User: A loop in this target carries a proline flanked by two acidic residues. How does a nanobody engage that site?

The target is a MarR family transcriptional regulator from Pseudomonadota: MFTVQRIYAYRPDPEQTAVFIDRLYPRGIRKEVFATALWLKDITPSANLRRWYHENPAEHFDGFVSRYHEELHGDTEQTAIRQLLELERQHGSILLLTAVKDPHHSHVSALEQFLGTSFEYRD

The starting nanobody is: QVQLVESGGGLVQAGDSLRLSCAASGRTLSFYVMGWFRQAPGKERERVASILLAIGYTDYADSVKGRFTISRDNAKRTLYLQMNTLKPEDTAVYYCAARASPTLLYWGQGTQVTVSS

Folding the sequences together gives this model.
Amino acid sequence: MFTVQRIYAYRPDPEQTAVFIDRLYPRGIRKEVFATALWLKDITPSANLRRWYHENPAEHFDGFVSRYHEELHGDTEQTAIRQLLELERQHGSILLLTAVKDPHHSHVSALEQFLGTSFEYRD
Amino acid sequence: QVQLVESGGGLVQAGDSLRLSCAASGRTLSFYVMGWFRQAPGKERERVASILLAIGYTDYADSVKGRFTISRDNAKRTLYLQMNTLKPEDTAVYYCAARASPTLLYWGQGTQVTVSS
């Protein structure tokens, strides 16, 4: 099972297997807190794709999802996906952390669609 | 191998205090975060308290805030849970848990706490 939470609400807990799924280091998060999460950078959209999306988010979102799904078929990204799915198998529950303001309309929801599973979104 | 061993449980009356200890033994590992969990009969295991060891940040379940205190003694490599004003609903097996990495979790065997009215 995958649960999505914004990293700004994250409280480290030994039972939680926490995985951070943004490309950039989250502003305002202390190093010691961030170190408790696995940074799965290779599952994230490329820097070029992220930059293109942010030039016009409203018009580019559908194209962003399609291009991100194309990137997820790459060797590096598939290795990261296998790592994530293996962690879920081993631990049963994975906490996905993001700094994105609206995870429902982002690379997080695009990843959810690609994996064909439901994420539980927390405030 | 690393082992976590809890102690200090027992039978007490409502309003009493107990102090649980969790000692780590085996090869030397640096833990990032540790915590206490409990499981009452017929219920799911729940988090009681956690501590981020590098900076001492603590977090508590609402049901124990103001009554329980998590702490550590680095010199002895021991985690503590001070439980004050105990209630019958605190009756459970208490477990210590620790992470040595984001993906490496250790559990203790548990210690029974029983609070009678």

Reply: All the structures and binding effects described here are computed, not measured. Numbering runs sequentially along each chain, with no antibody scheme. That proline, target P14, is surrounded by binder V33, F37, A97, R99 and L105, while framework R47 and R45 form salt bridges with its neighbors D13 and E15. CDR2 lies against target R30, E32 and V33, and CDR3 reaches target T36, A37, L38 and L87. Each trial is compared with the working design, the best one so far.

User: What does Y57Q do in CDR2?

Reply: It is computed to be neutral, so the working design stays. The tyrosine rests against target R30 and hydrogen-bonds to it, whereas glutamine only grazes target R11, P12 and V33. The R30 interaction looks dispensable here.

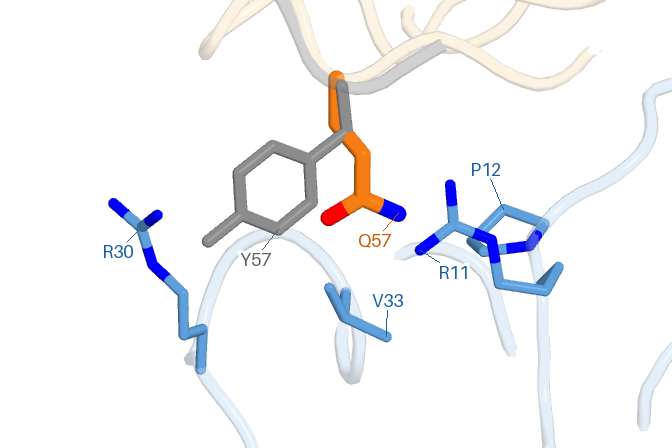
Y57Q near target R11, P12, R30 and V33, with the old side chain gray, the new one orange and target residues blue. Only one of the repeated predictions is pictured each time, with dashes for its possible hydrogen bonds; the text follows the consensus of the predictions, so the two can differ.

User: And L52N, in the same loop?

Reply: That is expected to reduce affinity sharply, and is dropped. Leucine sits against target E32 and V33 in a helix; with asparagine, no reliable binding arrangement emerges. A polar amide probably cannot replace that nonpolar contact.

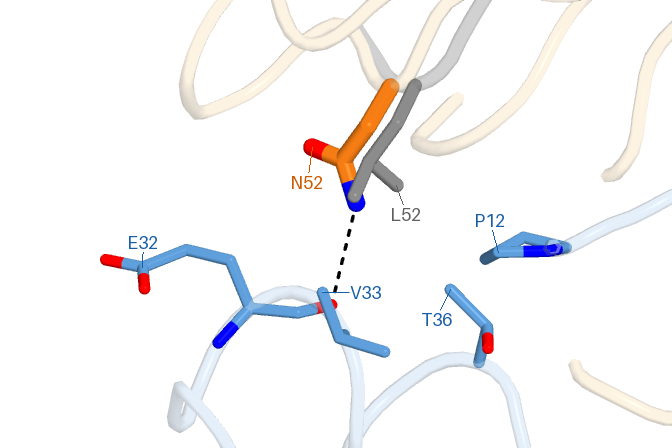
L52N with target P12, E32, V33 and T36.

User: What about L52I?

Reply: This substitution is computed to be unfavorable, so leucine remains. Isoleucine keeps target V33 but trades E32 for P12. It is equally hydrophobic yet branches closer to the backbone, suggesting that shape matters too.

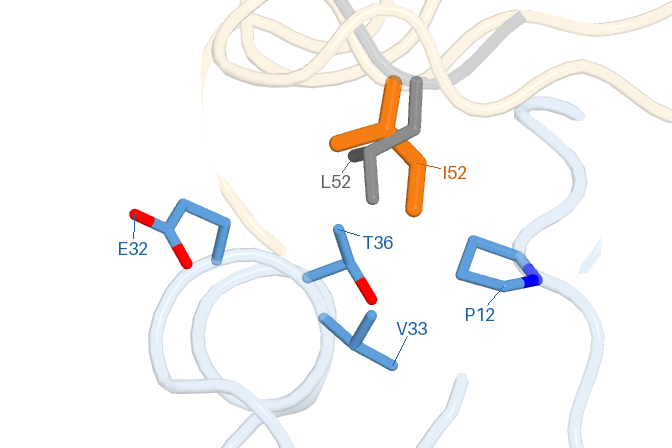
L52I with target P12, E32, V33 and T36.

User: How does T103A fare in CDR3?

Reply: Affinity is expected to stay about the same, and threonine is kept. It leans on target L87, while alanine just brushes L87, Q90 and H91. Binder Y32 gains a hydrogen bond to the target T36 backbone, but binder V33 loses target P12, and binder P102 loses T36 and A37. These shifts may offset one another.

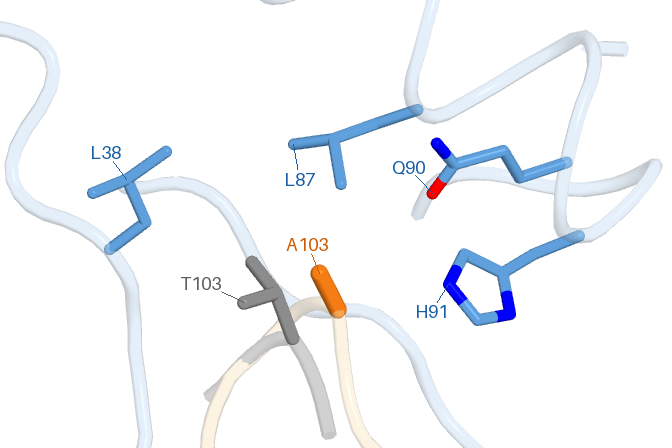
T103A with target L38, L87, Q90 and H91.

User: What comes of L105F?

Reply: The computed effect is neutral, and it is not adopted. Leucine touches target P14, whereas the phenyl ring lies against target H91 instead. One contact seems to substitute for the other.

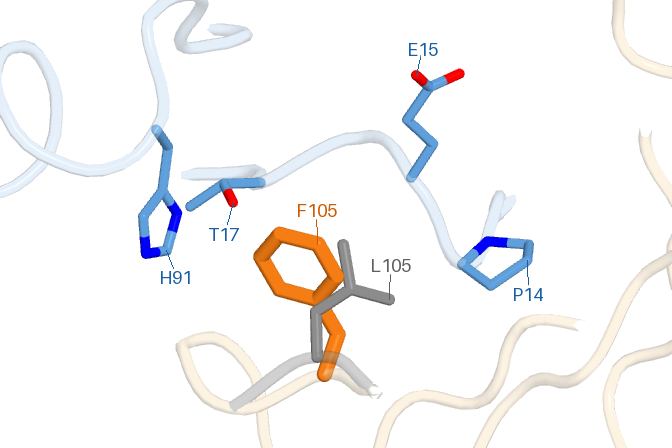
L105F with target P14, E15, T17 and H91.

User: Suppose G35W in CDR1 and A97V in CDR3 come together?

Reply: The pair is expected to leave affinity much as it is, so neither is kept. Glycine hardly reaches target P14, while tryptophan covers P12, D13 and P14; valine retains alanine's P14 contact. However, binder V33 loses P12 and P14, and binder F37 loses E15. The added bulk appears to displace existing contacts.

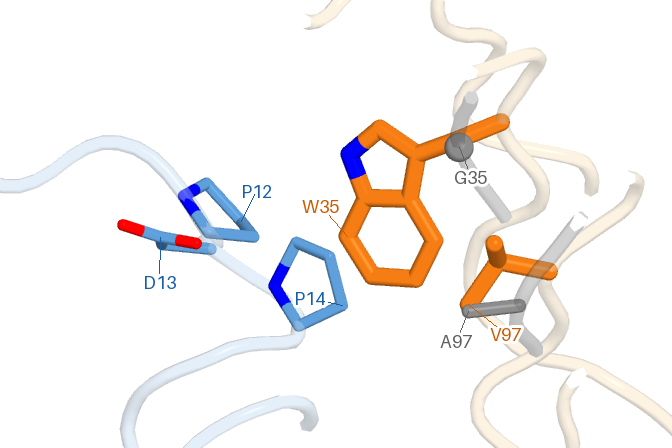
G35W and A97V with target P12, D13 and P14.

User: And A100V with L105Q, both in CDR3?

Reply: Together they are computed to be favorable, and both enter the working design. Neither alanine nor valine at 100 holds a lasting target contact. At 105, leucine's contact with target P14 gives way to glutamine skimming P14, E15 and H91. Contacts don't explain the gain, and neither substitution can be credited alone.

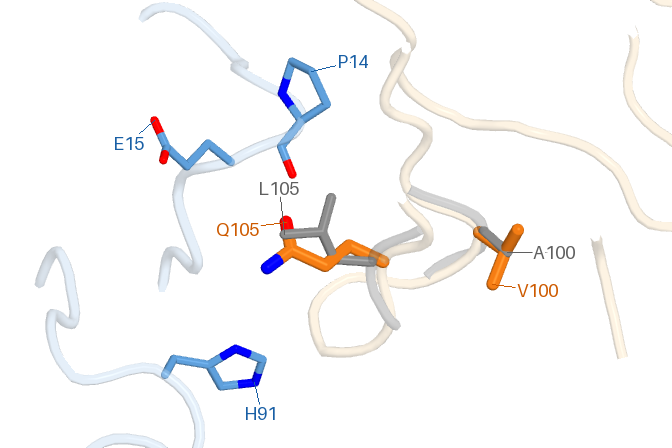
A100V and L105Q with target P14, E15 and H91.

User: What does A98F do to that design?

Reply: It is expected to reduce affinity and is set aside. Alanine lightly touches target P14, and phenylalanine finds no consistent partner on the target. The large ring may disturb the base of CDR3.

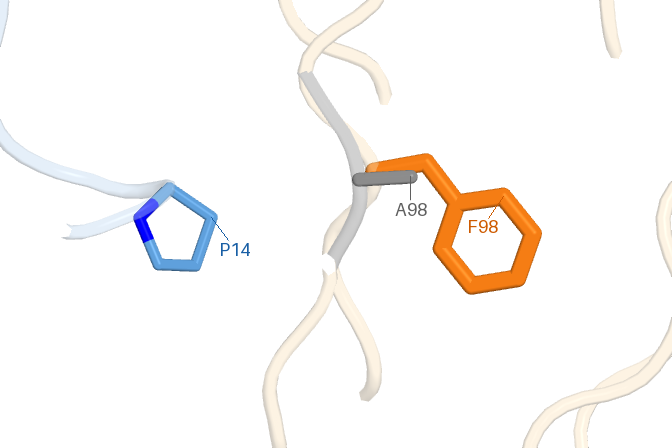
A98F with target P14.

User: Back in CDR2, how about A54N?

Reply: The substitution is computed to be unfavorable, so alanine stays. Its methyl group fits against target E32, which asparagine only grazes. A small side chain probably lets the loop approach the helix more closely.

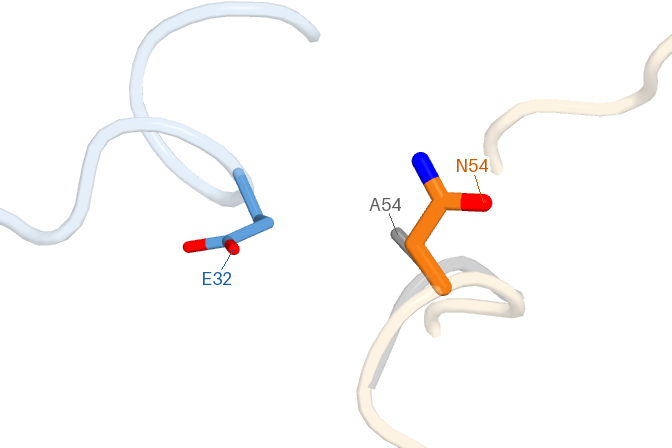
A54N with target E32.

User: What happens with L52F and I55S combined?

Reply: A large loss of affinity is expected, and both are discarded. In the working design, L52 contacts target V33, and I55 lies against target R30 and E32. The variant has no dependable docked position. Phenylalanine may crowd the helix, and serine removes nonpolar surface, but their effects cannot be separated.

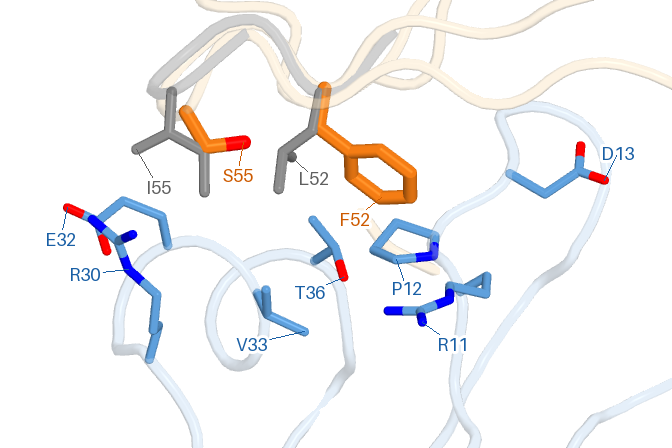
L52F and I55S, laid onto the earlier design's pose, with target R11, P12, D13, R30, E32, V33 and T36.

User: How does CDR3 take P102V?

Reply: Valine is computed to be unfavorable and is not retained. Proline spans target T36, A37 and L38 at the end of a helix; valine keeps only A37 and L38. Binder Y32 also loses target A35, although binder R47 gains close contact with D13. Proline's rigid ring may hold the loop in a suitable shape.

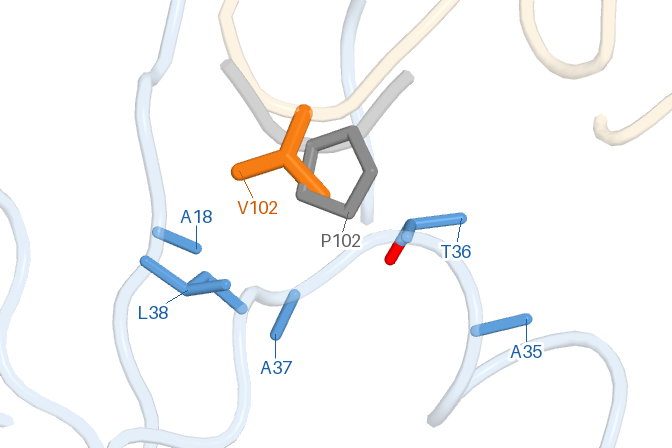
P102V with target A18, A35, T36, A37 and L38.

User: What about L53V in CDR2?

Reply: This one is expected to enhance affinity, and it joins the working design. Neither side chain stays in touch with the target, so contacts offer no explanation. Valine might help position the neighboring binder residues L52 and A54.

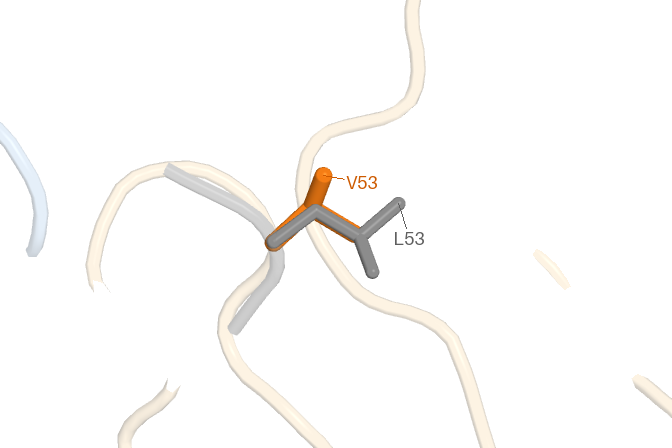
L53V, with no target residue close enough to draw.

User: And L29S in CDR1?

Reply: It is computed to be neutral, and leucine remains. Neither residue engages the target consistently, which may be why the change in size and polarity matters little.

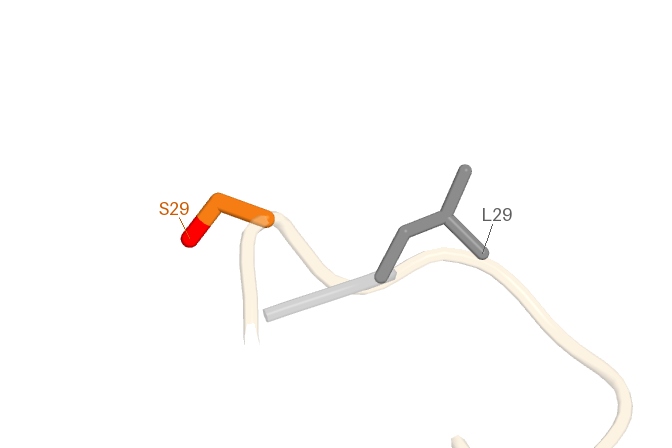
L29S, with no target residue near enough to show.

User: What follows from A98R with P102Q in CDR3?

Reply: The combination is computed to be strongly unfavorable and goes no further. Arginine, like alanine, only skims target P14. Glutamine keeps target A37 and L38 and hydrogen-bonds to the A35 backbone, but loses proline's T36 contact. Binder Y32 also loses A35, and binder T103 loses L38. Both positions fare poorly in single substitutions, so either could contribute.

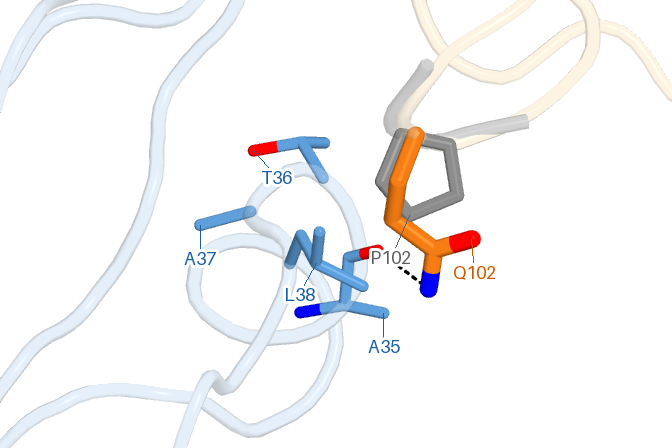
P102Q with target A35, T36, A37 and L38.

User: How about Y57R plus D59F in CDR2?

Reply: They are expected to reduce affinity, so neither carries forward. Arginine gives up tyrosine's hydrogen bond to target R30 and just brushes R30 and target V33. Phenylalanine rests on target R11 and P12, replacing aspartate's salt bridge with R11. Binder R47 now sits near the like-charged R11, and binder V33 loses target T36. Extra net positive charge facing target arginines is a plausible cause, though neither substitution is isolated.

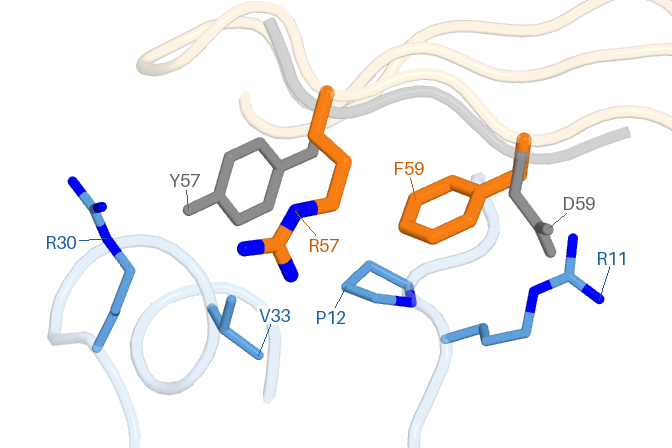
Y57R and D59F with target R11, P12, R30 and V33.

User: What does T28D do in CDR1?

Reply: No real change in affinity is expected, and threonine stays. Neither residue makes a persistent target contact, so the new negative charge apparently has no partner.

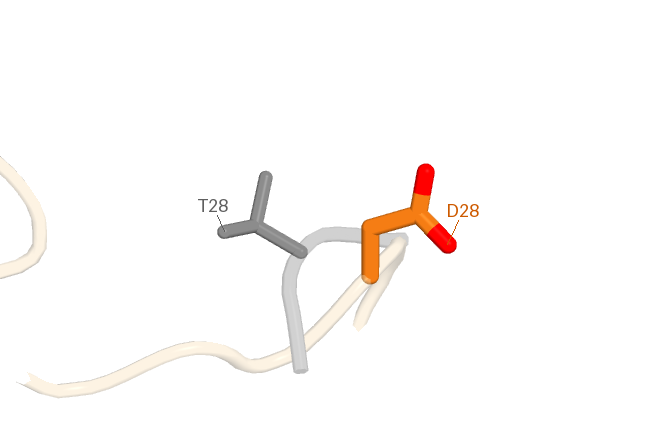
T28D, with no target residue within drawing range.

User: And A54Y in CDR2?

Reply: Tyrosine is computed to be highly unfavorable, and alanine is kept. Despite its size, it makes only glancing contact with target E32, where alanine sits snugly. Together with the milder setback from asparagine, this suggests there is little room here.

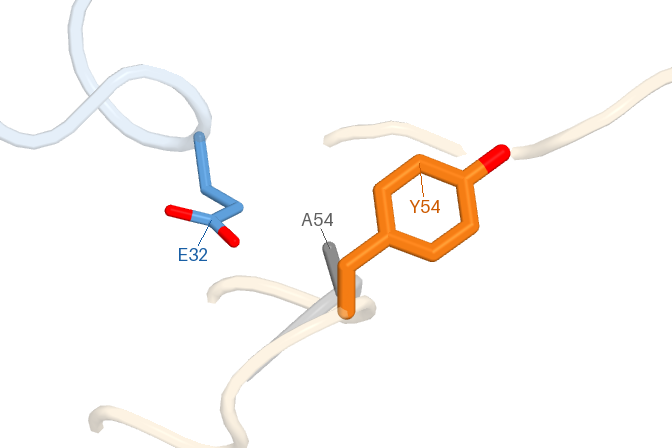
A54Y with target E32.

User: What is the effect of Y32L in CDR1?

Reply: Enhanced affinity is expected, and leucine becomes part of the working design. Tyrosine lies against target A35 and T36, whereas leucine contacts T36 alone. A smaller aliphatic side chain may fit the end of this helix more comfortably, though the contacts alone don't account for the gain.

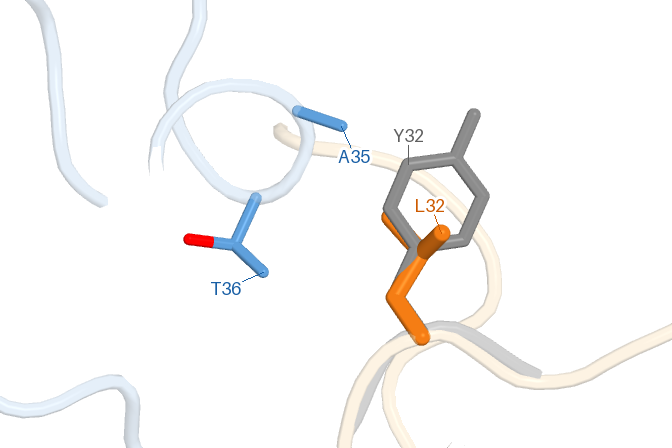
Y32L with target A35 and T36.

User: How does S50M fare in CDR2?

Reply: It is computed to be unfavorable, so serine remains. Serine lightly touches target P12 and P14. Methionine presses against P12, and binder Y57 loses its hydrogen bond to target R30. Since Y57Q gives up that bond without an evident cost, crowding by the longer side chain is the likelier reason.

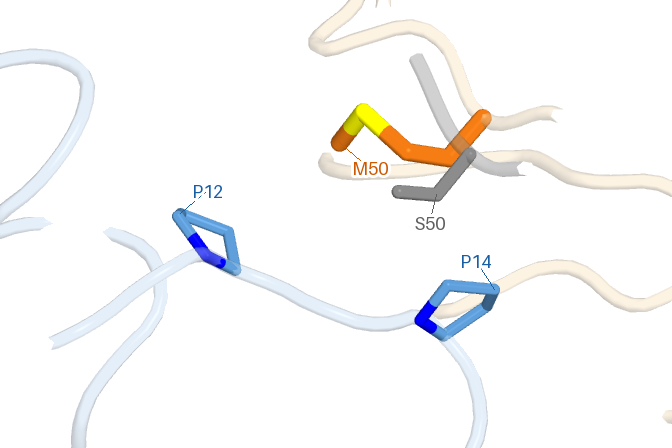
S50M with target P12 and P14.

User: Which design comes out best overall?

Reply: The one carrying Y32L, L53V, A100V and L105Q. It is expected to have much greater affinity than the starting nanobody, and its interface is predicted with confidence.

Its sequence is: QVQLVESGGGLVQAGDSLRLSCAASGRTLSFLVMGWFRQAPGKERERVASILVAIGYTDYADSVKGRFTISRDNAKRTLYLQMNTLKPEDTAVYYCAARVSPTLQYWGQGTQVTVSS

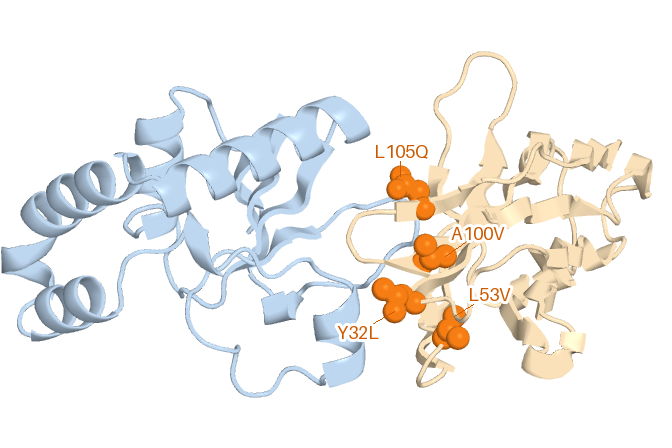
The final complex, with the target pale blue, the binder pale orange and side chains that differ from the start as orange spheres.

User: So what does this target want from a binder?

Reply: The predictions favor a closely fitted, largely nonpolar surface around target P14, supplied by binder V33, F37 and A97. Binder R99 adds hydrogen bonds to the P14 and E15 backbone and to T17. Framework R47 and R45 pair with target D13 and E15, and binder W107 lies against E15. Most of these positions go unvaried, so their importance is inferred from the modelled structure.

Along the helix from target E32 to T36, the predictions favor leucine at binder 52, a small alanine at 54 and leucine over tyrosine at 32, with I55 covering target R30 and E32. Proline is preferred at binder 102, against target T36 to L38. Aspartate at 59 plausibly suits target R11, while 57, 103 and 105 tolerate some variation. Valine at 53, and valine at 100 paired with glutamine at 105, are favored despite little direct contact.

The computed results argue against asparagine or isoleucine at 52, larger side chains at 50, 54 and 98, replacing P102 and, more tentatively, added positive charge near target R11 and R30.